# Shaping a nanobody against a Flavobacterium zinc ribbon protein

The target is a putative zinc ribbon domain-containing protein from Flavobacterium, possibly one domain of it: MENKILCQSCGMPLDTEAVKGTEKNGLKNNEYCKYCYENGAFKDSNMNLDEMRNNVKNQMKKLELHENAIQKAVNILPMLKRWKS

The starting binder is a nanobody (VHH): QVQLVESGGGVVQPGRSLRLSCAASGFTYSSFASGWYRQAPGKQRELVASITDYVNYIYYADSVKGRFTISRDNSKNTMYLQMNSLKPEDTAVYYCAKRFLDDDGKPFKVWGQGTQVTVSS

Predicted starting complex, target first:
């Protein structure tokens, strides 16, 4: 089984240091990407899961990923730390 | 910088096969997806086949499904397109591409220069 580390907010791969988010002290965060989490906080703390589904879908469309790949990525979201209930 | 170099194009008769190669080299960002595209004269570039790495998904356009096979050899950093049962409508310049995010999170692609495939009697 491949051990990909994923952003626990949006599901993007965290496979480089440059994509990782930051804590207030500037240290890299190993759970969230820089597009979701910066300076120790989520960039949009009021976002709900449905809004994140739409954001992931739109981002993957910009990357020209196939609809079935997009659906797989969106289906992972409810299982991520940020969205688990 | 990442460079992509295609090879394997040529002129063939209908019903024959070609195998395209796409060798990647240079400094590498993490790739989200890799694929083969083609562009016939006067037409828009279209996606033929792709691999979406992080969700383990392979796509083929309906027009090539069952005839074309995308694959990769990770040890050679090379992607392939096996094209069987070629038809005149497969005539196009074939490009490989890889999709990345830059340091600011903006999507970008790296394209090869393309290889001509011509299928004619």
């Amino acid at each position: 089984m491949e051990n990909k580390i994923l952003c626990q907010s949006c599901g993007m791969p965290l496979d480089t240091e440059a994509v990782k988010g930051t804590e207030k002290n500037g240290l890299k965060n190993n759970e969230y990407c820089k597009y979701c989490y910066e300076n120790g906080a989520f960039k949009d703390s009021n976002m709900n899961l449905d809004e994140m589904r739409n954001n992931v879908k739109n981002q993957m469309k910009k990357l020209e990923l196939h609809e079935n790949a997009i659906q797989k990525a969106v289906n992972i979201l409810p299982m991520l730390k940020r969205w688990k209930s | 910088q990442v460079q992509l170099v295609e090879s394997g194009g040529g002129v063939v008769q209908p019903g024959r096969s070609l195998r395209l190669s796409c060798a990647a080299s240079g400094f590498t960002y993490s790739s989200f997806a890799s694929g083969w595209y083609r562009q016939a004269p006067g037409k828009q570039r279209e996606l033929v086949a792709s691999i979406t790495d992080y969700v383990n998904y392979i796509y083929y356009a309906d027009s090539v499904k069952g005839r074309f096979t995308i694959s990769r050899d990770n040890s050679k950093n090379t992607m392939y397109l096996q094209m069987n049962s070629l038809k005149p409508e497969d005539t196009a310049v074939y490009y490989c591409a890889k999709r990345f995010l830059d340091d600011d999170g903006k999507p970008f692609k790296v394209w090869g220069q393309g290889t001509q495939v011509t299928v004619s009697s």

The site combines target loops, which carry Met12, Pro13, Asp15, Lys34, Tyr35 and Glu64 to His66, with helices carrying Met60, Leu63, Ala69, Lys72 and Ala73. All three nanobody binding loops, CDR1 to CDR3, reach it.

Every substitution is in the binder, and numbering runs sequentially along each chain, not by an antibody scheme. The structures and outcomes here are model predictions, and none has been checked by experiment.

## CDR2 and its neighbours along the target helices

The first variant changes tyrosine 54 to phenylalanine and asparagine 56 to aspartate in CDR2, and arginine 99 to lysine and aspartate 102 to glycine in CDR3. It ranks higher than the start and becomes the best design so far. Without the hydroxyl, Phe54 keeps target Pro13 and Met60 and adds Leu65, plausibly suiting this nonpolar patch. The Asp56 backbone hydrogen-bonds to target Lys72, Lys99 bonds to the target backbone at Glu64 as well as Leu63, and Gly102 gives up a faint contact with target Tyr35. No single substitution can take the credit.

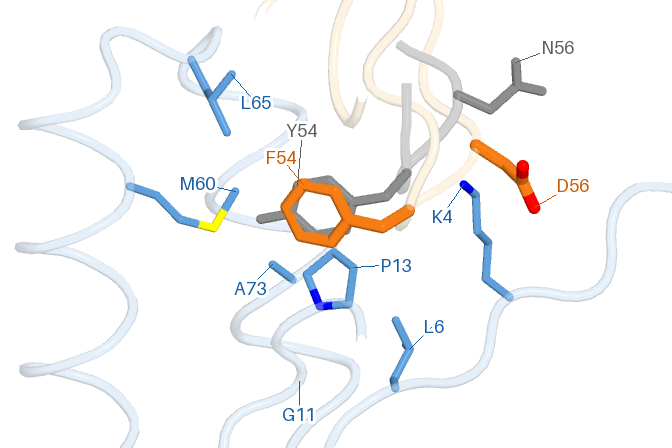
Tyrosine 54 to phenylalanine and asparagine 56 to aspartate, with old side chains gray, new ones orange, and target residues including Pro13, Met60 and Leu65 blue. In every panel, a dashed line is a polar contact in that particular model; the description keeps to bonds found in a majority of the models.

Changing tyrosine 57 to isoleucine in CDR2 brings a large predicted loss. The tyrosine lies against target His66, Asn68, Ala69 and Lys72 and hydrogen-bonds to Asn68. With isoleucine, the binder cannot be placed reliably, perhaps because a short branched chain cannot cover the same surface as a flat ring.

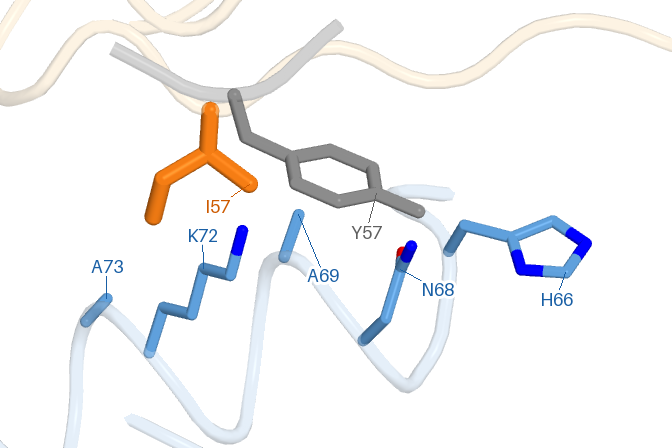
Tyrosine 57 to isoleucine, beside target His66, Asn68, Ala69 and Lys72.

A variant pairing tyrosine 29 to aspartate in CDR1 with threonine 52 to valine in CDR2 ranks lower. Position 29 has no stable target contact either way. Val52 keeps target Ala69 and adds Leu65, while binder Leu101 loses target Met12. The pair alone cannot show which substitution is responsible.

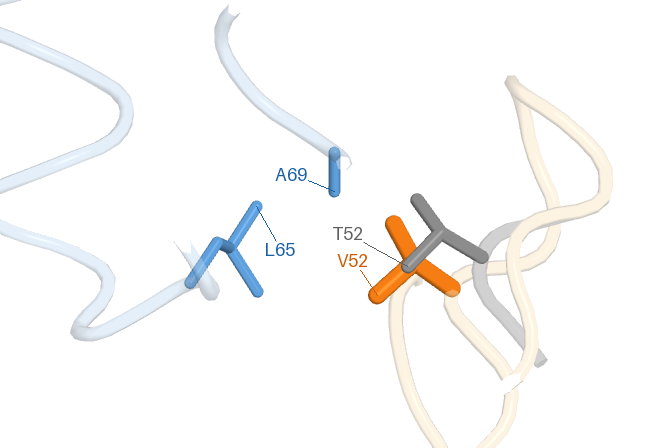
Threonine 52 to valine, beside target Leu65 and Ala69.

The next variant changes serine 31 to aspartate and alanine 33 to valine in CDR1, and threonine 52 to asparagine and tyrosine 59 to methionine in CDR2. It is a far poorer predicted binder. Beforehand, Ser31 and Ala33 only graze the target, Thr52 meets target Ala69, and Tyr59 rests on target His66. Afterwards no dependable complex emerges, so the cause stays open.

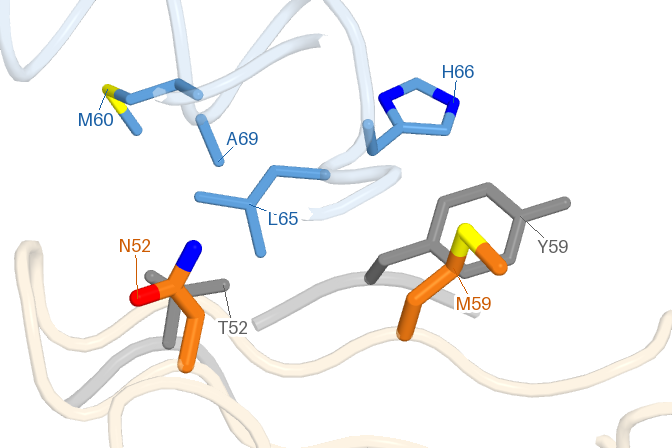
Threonine 52 to asparagine and tyrosine 59 to methionine, near target Leu65, His66 and Ala69.

On its own, threonine 52 to valine is predicted to diminish binding. A methyl replaces the hydroxyl, and the side chain again adds target Leu65 to its contact with Ala69. The contacts do not explain the loss, but they show that extra nonpolar packing need not improve a design.

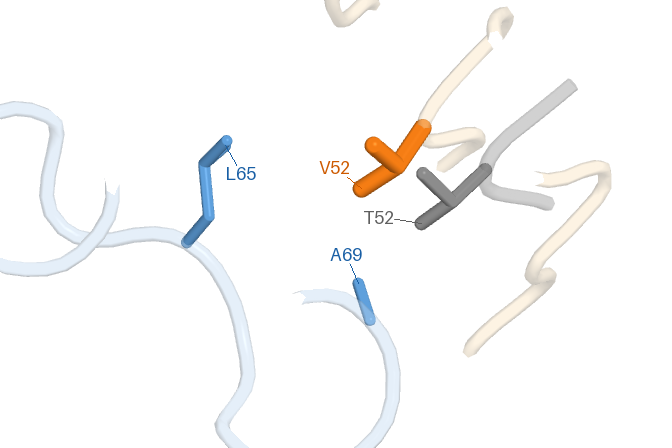
Threonine 52 to valine, with target Leu65 and Ala69.

Reverting phenylalanine 54 to tyrosine and lysine 99 to arginine gives a predicted loss. Tyr54 leaves target Leu65 and picks up Gly11 and Met12. Arg99 forms a salt bridge with target Glu64 but lacks lysine's bond to that residue's backbone. Either exchange could carry the cost.

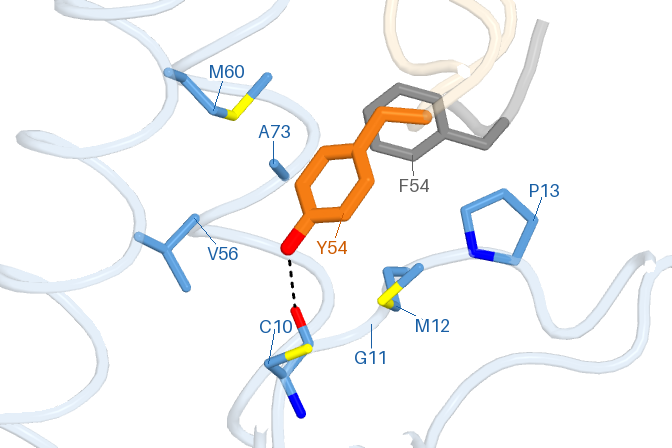
Phenylalanine 54 to tyrosine, among target Gly11, Met12, Pro13 and Met60.

When the same two reversions come with alanine 33 to glycine and glycine 102 to aspartate, the variant ranks about level with the best design so far and is not kept. Tyr54 retains only target Pro13, and Arg99 again pairs with target Glu64. However, the Asp102 backbone bonds to target Tyr35, and binder Phe32 shifts from target Leu65 to Met12 and Pro13. The added substitutions may offset the reversions.

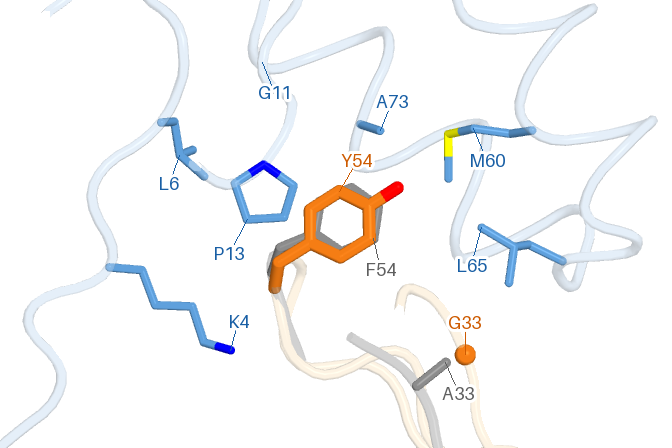
Phenylalanine 54 to tyrosine and alanine 33 to glycine, near target Pro13, Met60 and Leu65.

## The nonpolar surface from target Pro13 to Ala73

Changing serine 31 to glutamate and alanine 33 to glycine is predicted to boost binding, and both are carried forward. Neither position makes more than a glancing contact before or after. Between them, Phe32 again trades target Leu65 for Met12 and Pro13. Both variants showing this shift contain Gly33, so its small size and flexibility may let CDR1 settle differently.

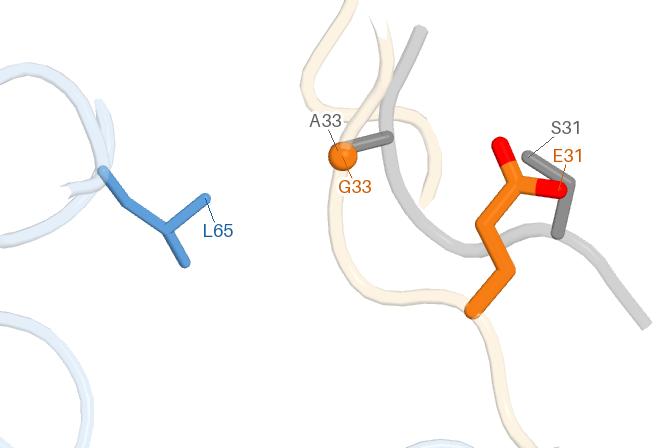
Serine 31 to glutamate and alanine 33 to glycine, with target Leu65.

With valine 55 to aspartate in CDR2, the design ranks far lower. Valine sits against target Ala69, Lys72 and Ala73, whereas aspartate leaves no trustworthy binding arrangement. Burying a carboxylate against two alanines probably costs more than the nearby lysine can repay.

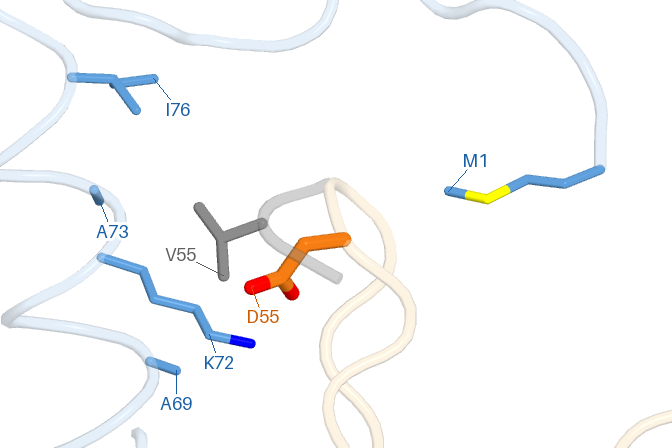
Valine 55 to aspartate, facing target Ala69, Lys72, Ala73 and Ile76.

Phenylalanine 32 to leucine in CDR1 yields a predicted gain and joins the best design so far. Leucine keeps target Pro13 and Leu63 but lets go of Met12 in this model, while binder Lys99 gains target Leu65. A smaller nonpolar side chain may fit more comfortably between these target segments.

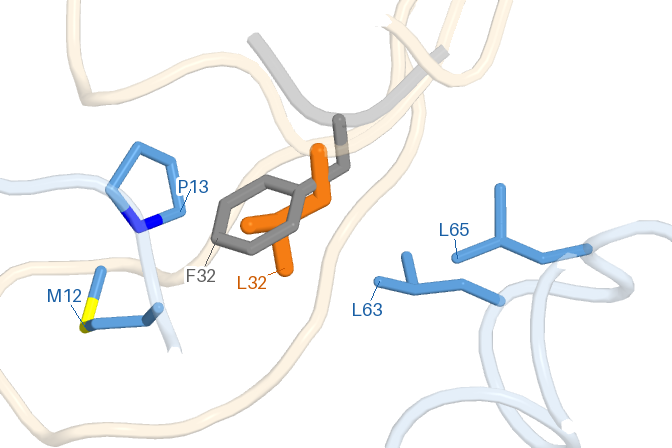
Phenylalanine 32 to leucine, among target Met12, Pro13, Leu63 and Leu65.

Together, glutamate 31 to isoleucine in CDR1 and phenylalanine 100 to tyrosine in CDR3 are predicted to diminish binding sharply. Old and new side chains alike only brush the target, position 31 at Pro13 and Asp15, and position 100 at Leu63. Binder Asp53 loses a salt bridge to target Lys4, but the contacts do not account for so large a drop.

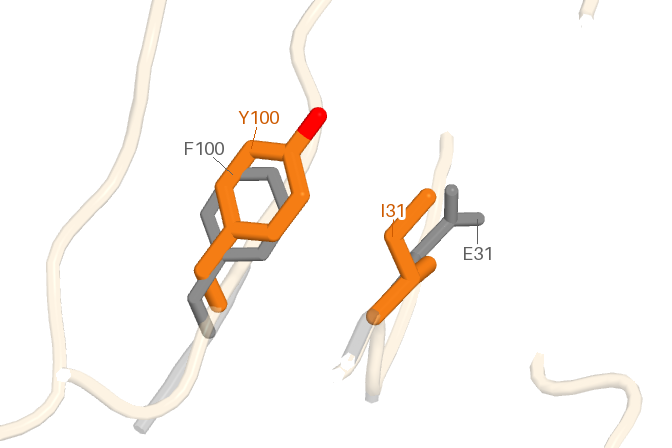
Glutamate 31 to isoleucine and phenylalanine 100 to tyrosine, with no target residue near enough to draw.

Phenylalanine 108 to valine in CDR3 makes a better predicted binder, and it is retained. Either residue just skims target Leu63. The new contacts appear in CDR1, where the Thr28 backbone bonds to target Thr16 and Ser30 meets target Pro13 and Val19. The smaller side chain may therefore act indirectly, by changing how the nanobody sits. Binder Asp53 loses its bridge to target Lys4 here too, so that bridge seems dispensable.

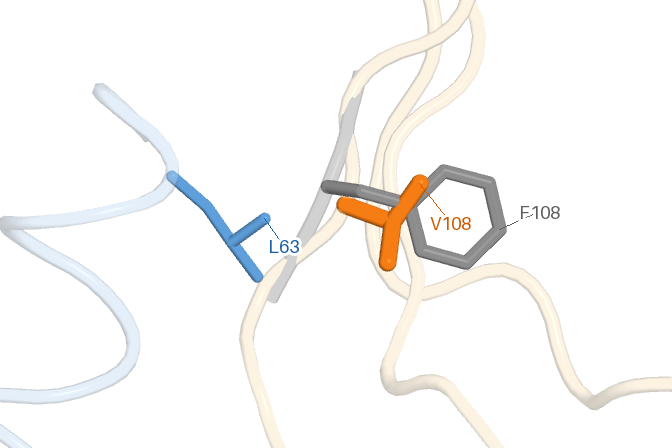
Phenylalanine 108 to valine, near target Leu63.

## CDR2 between target Lys4 and Asn68

Another variant combines glutamate 31 to isoleucine, threonine 52 to isoleucine, aspartate 53 to alanine and lysine 106 to glutamate, spanning all three loops. Predicted binding is about unchanged, and none is kept. Ile52 adds target Leu65, Ala53 loses a faint touch on target Lys4, Ile31 stays marginal, and position 106 remains without a stable partner. Isoleucine at 31 or 52 is thus tolerated in this combination, though opposing effects could be cancelling.

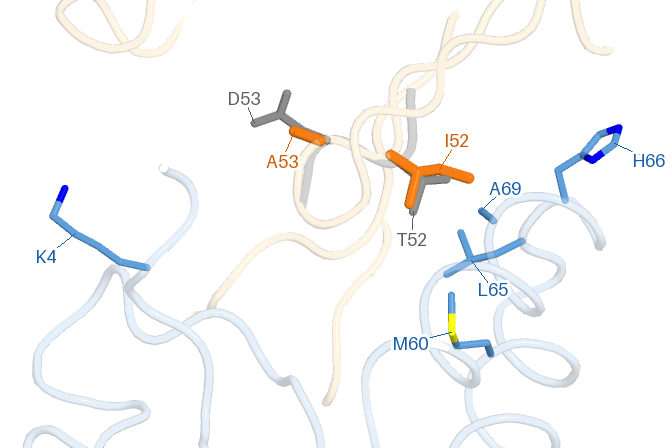
Threonine 52 to isoleucine and aspartate 53 to alanine, near target Lys4, Leu65 and Ala69.

Aspartate 53 to glutamate with tyrosine 57 to phenylalanine ranks about the same as the best design so far, which stands. Glu53 remains at the fringe of target Lys4. Phe57 loses the hydrogen bonds to target His66 and Asn68 yet preserves the ring's packing. Set beside the isoleucine result at 57, this suggests that the ring matters more than its hydroxyl.

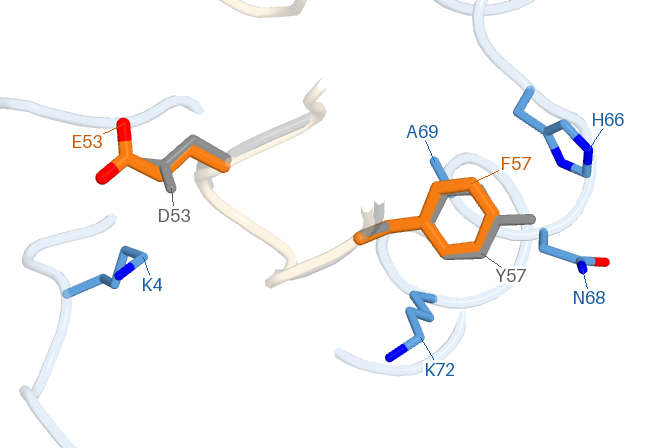
Tyrosine 57 to phenylalanine and aspartate 53 to glutamate, with target Lys4, His66, Asn68 and Lys72.

## The loops around target Pro13, Tyr35 and Glu64

Changing tyrosine 29 to phenylalanine, serine 30 to tyrosine and leucine 32 to tryptophan in CDR1, plus glycine 105 to leucine in CDR3, produces a large predicted loss. Phe29 stays peripheral, and Trp32 reaches target Met60 and Leu65 but leaves Pro13. Tyr30 forfeits serine's hydrogen bonds to target Asp15 and the Pro13 backbone. Leu105 touches target Tyr35 but lacks glycine's backbone bond to target Gln59. The added bulk plausibly disrupts close polar contacts.

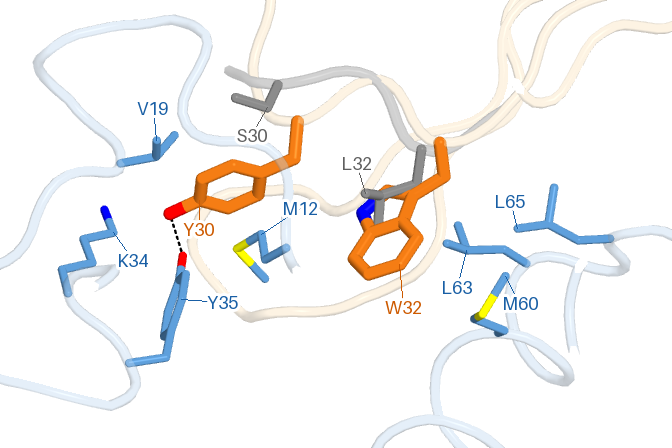
Serine 30 to tyrosine and leucine 32 to tryptophan, among target Met12, Val19, Met60 and Leu63.

Glycine 102 to aspartate alone leaves predicted binding essentially level, so glycine stays. Both residues bond to target Tyr35 through their backbone, which probably explains why the side chain matters little.

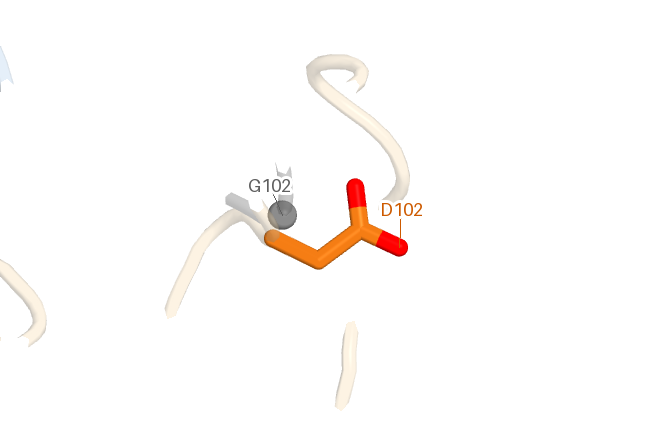
Glycine 102 to aspartate, with no target residue close enough to show.

A variant with phenylalanine 54 to tyrosine in CDR2 and proline 107 to asparagine in CDR3 ranks lower. Tyr54 holds target Leu6 and Pro13 but loses Met60 and Ala73, while Asn107 holds target Leu63 but loses Lys62. Both put polar groups where nonpolar ones were packed, and either could be responsible.

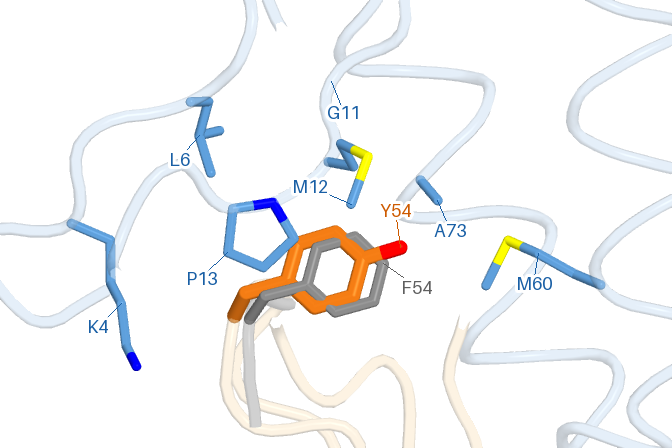
Phenylalanine 54 to tyrosine, among target Leu6, Pro13, Met60 and Ala73.

By itself, aspartate 53 to glutamate makes no appreciable difference to the ranking and is not adopted. The longer side chain carries the same charge and still only grazes target Lys4.

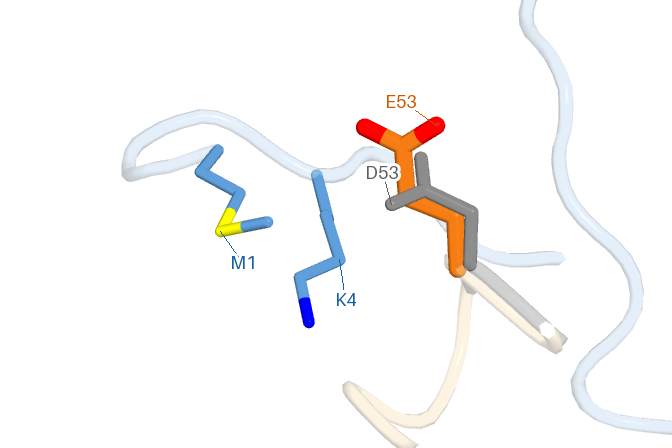
Aspartate 53 to glutamate, near target Met1 and Lys4.

Combining glycine 33 to methionine, aspartate 53 to threonine, lysine 106 to glutamate and lysine 109 to aspartate gives a far poorer predicted binder. Met33 now presses on target Leu65, while positions 53 and 106 make little or no contact. In CDR3, Asp109 loses lysine's packing against target Leu63 and its salt bridge to Glu64, and binder Lys99 loses its bond to the Glu64 backbone. Charge repulsion is a likely contributor, although crowding at 33 may also matter.

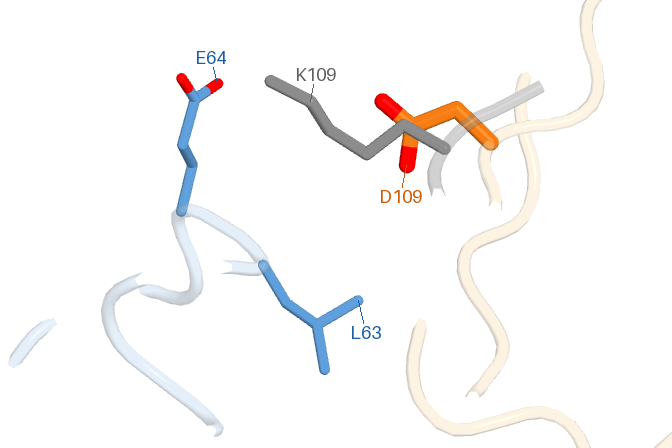
Lysine 109 to aspartate, beside target Leu63 and Glu64.

## The whole interface

The overall best design is the variant that introduces Val108. It also carries Glu31, Leu32, Gly33, Phe54, Asp56, Lys99 and Gly102, ranks far higher than the start, and has a confidently predicted interface.

Its sequence is: QVQLVESGGGVVQPGRSLRLSCAASGFTYSELGSGWYRQAPGKQRELVASITDFVDYIYYADSVKGRFTISRDNSKNTMYLQMNSLKPEDTAVYYCAKKFLGDDGKPVKVWGQGTQVTVSS

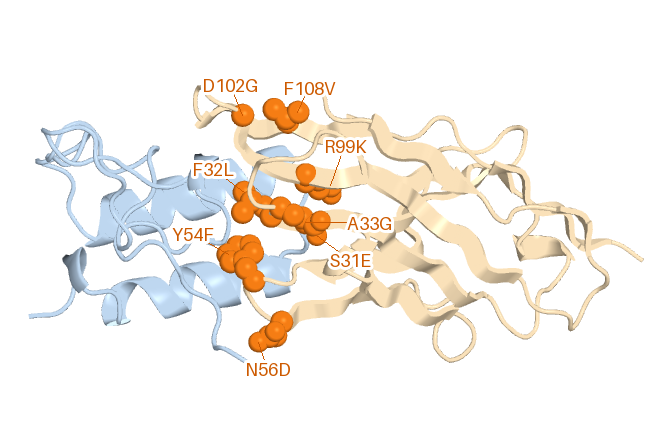
The final complex, with the target pale blue, the binder pale orange, and side chains that differ from the start as orange spheres.

In CDR2, the predictions favor an aromatic ring at 57 against target His66, Asn68, Ala69 and Lys72, and nonpolar valine at 55 against target Ala69 and Ala73. Threonine is preferred to valine at 52. Phenylalanine at 54 appears to suit target Leu6, Pro13 and Met60, though that substitution is never isolated.

In CDR1, they favor leucine over phenylalanine at 32, between target Pro13 and Leu63. The best design flanks it with a small hydrogen-bonding serine at 30 and glycine at 33. In CDR3, it directs Lys99 and Lys109 toward target Leu63 and Glu64, rests Pro107 on target Lys62 and Leu63, and pairs Asp103 with target Lys34. Valine is favored over phenylalanine at 108, while binder positions 53 and 102 allow some latitude.

The predictions argue most clearly against an acid at binder position 55 or the loss of the ring at 57. With less certainty, because the evidence comes from combined substitutions, they also disfavor bulky residues at 30, 32, 33 and 105, and a negative charge at 109 facing target Glu64.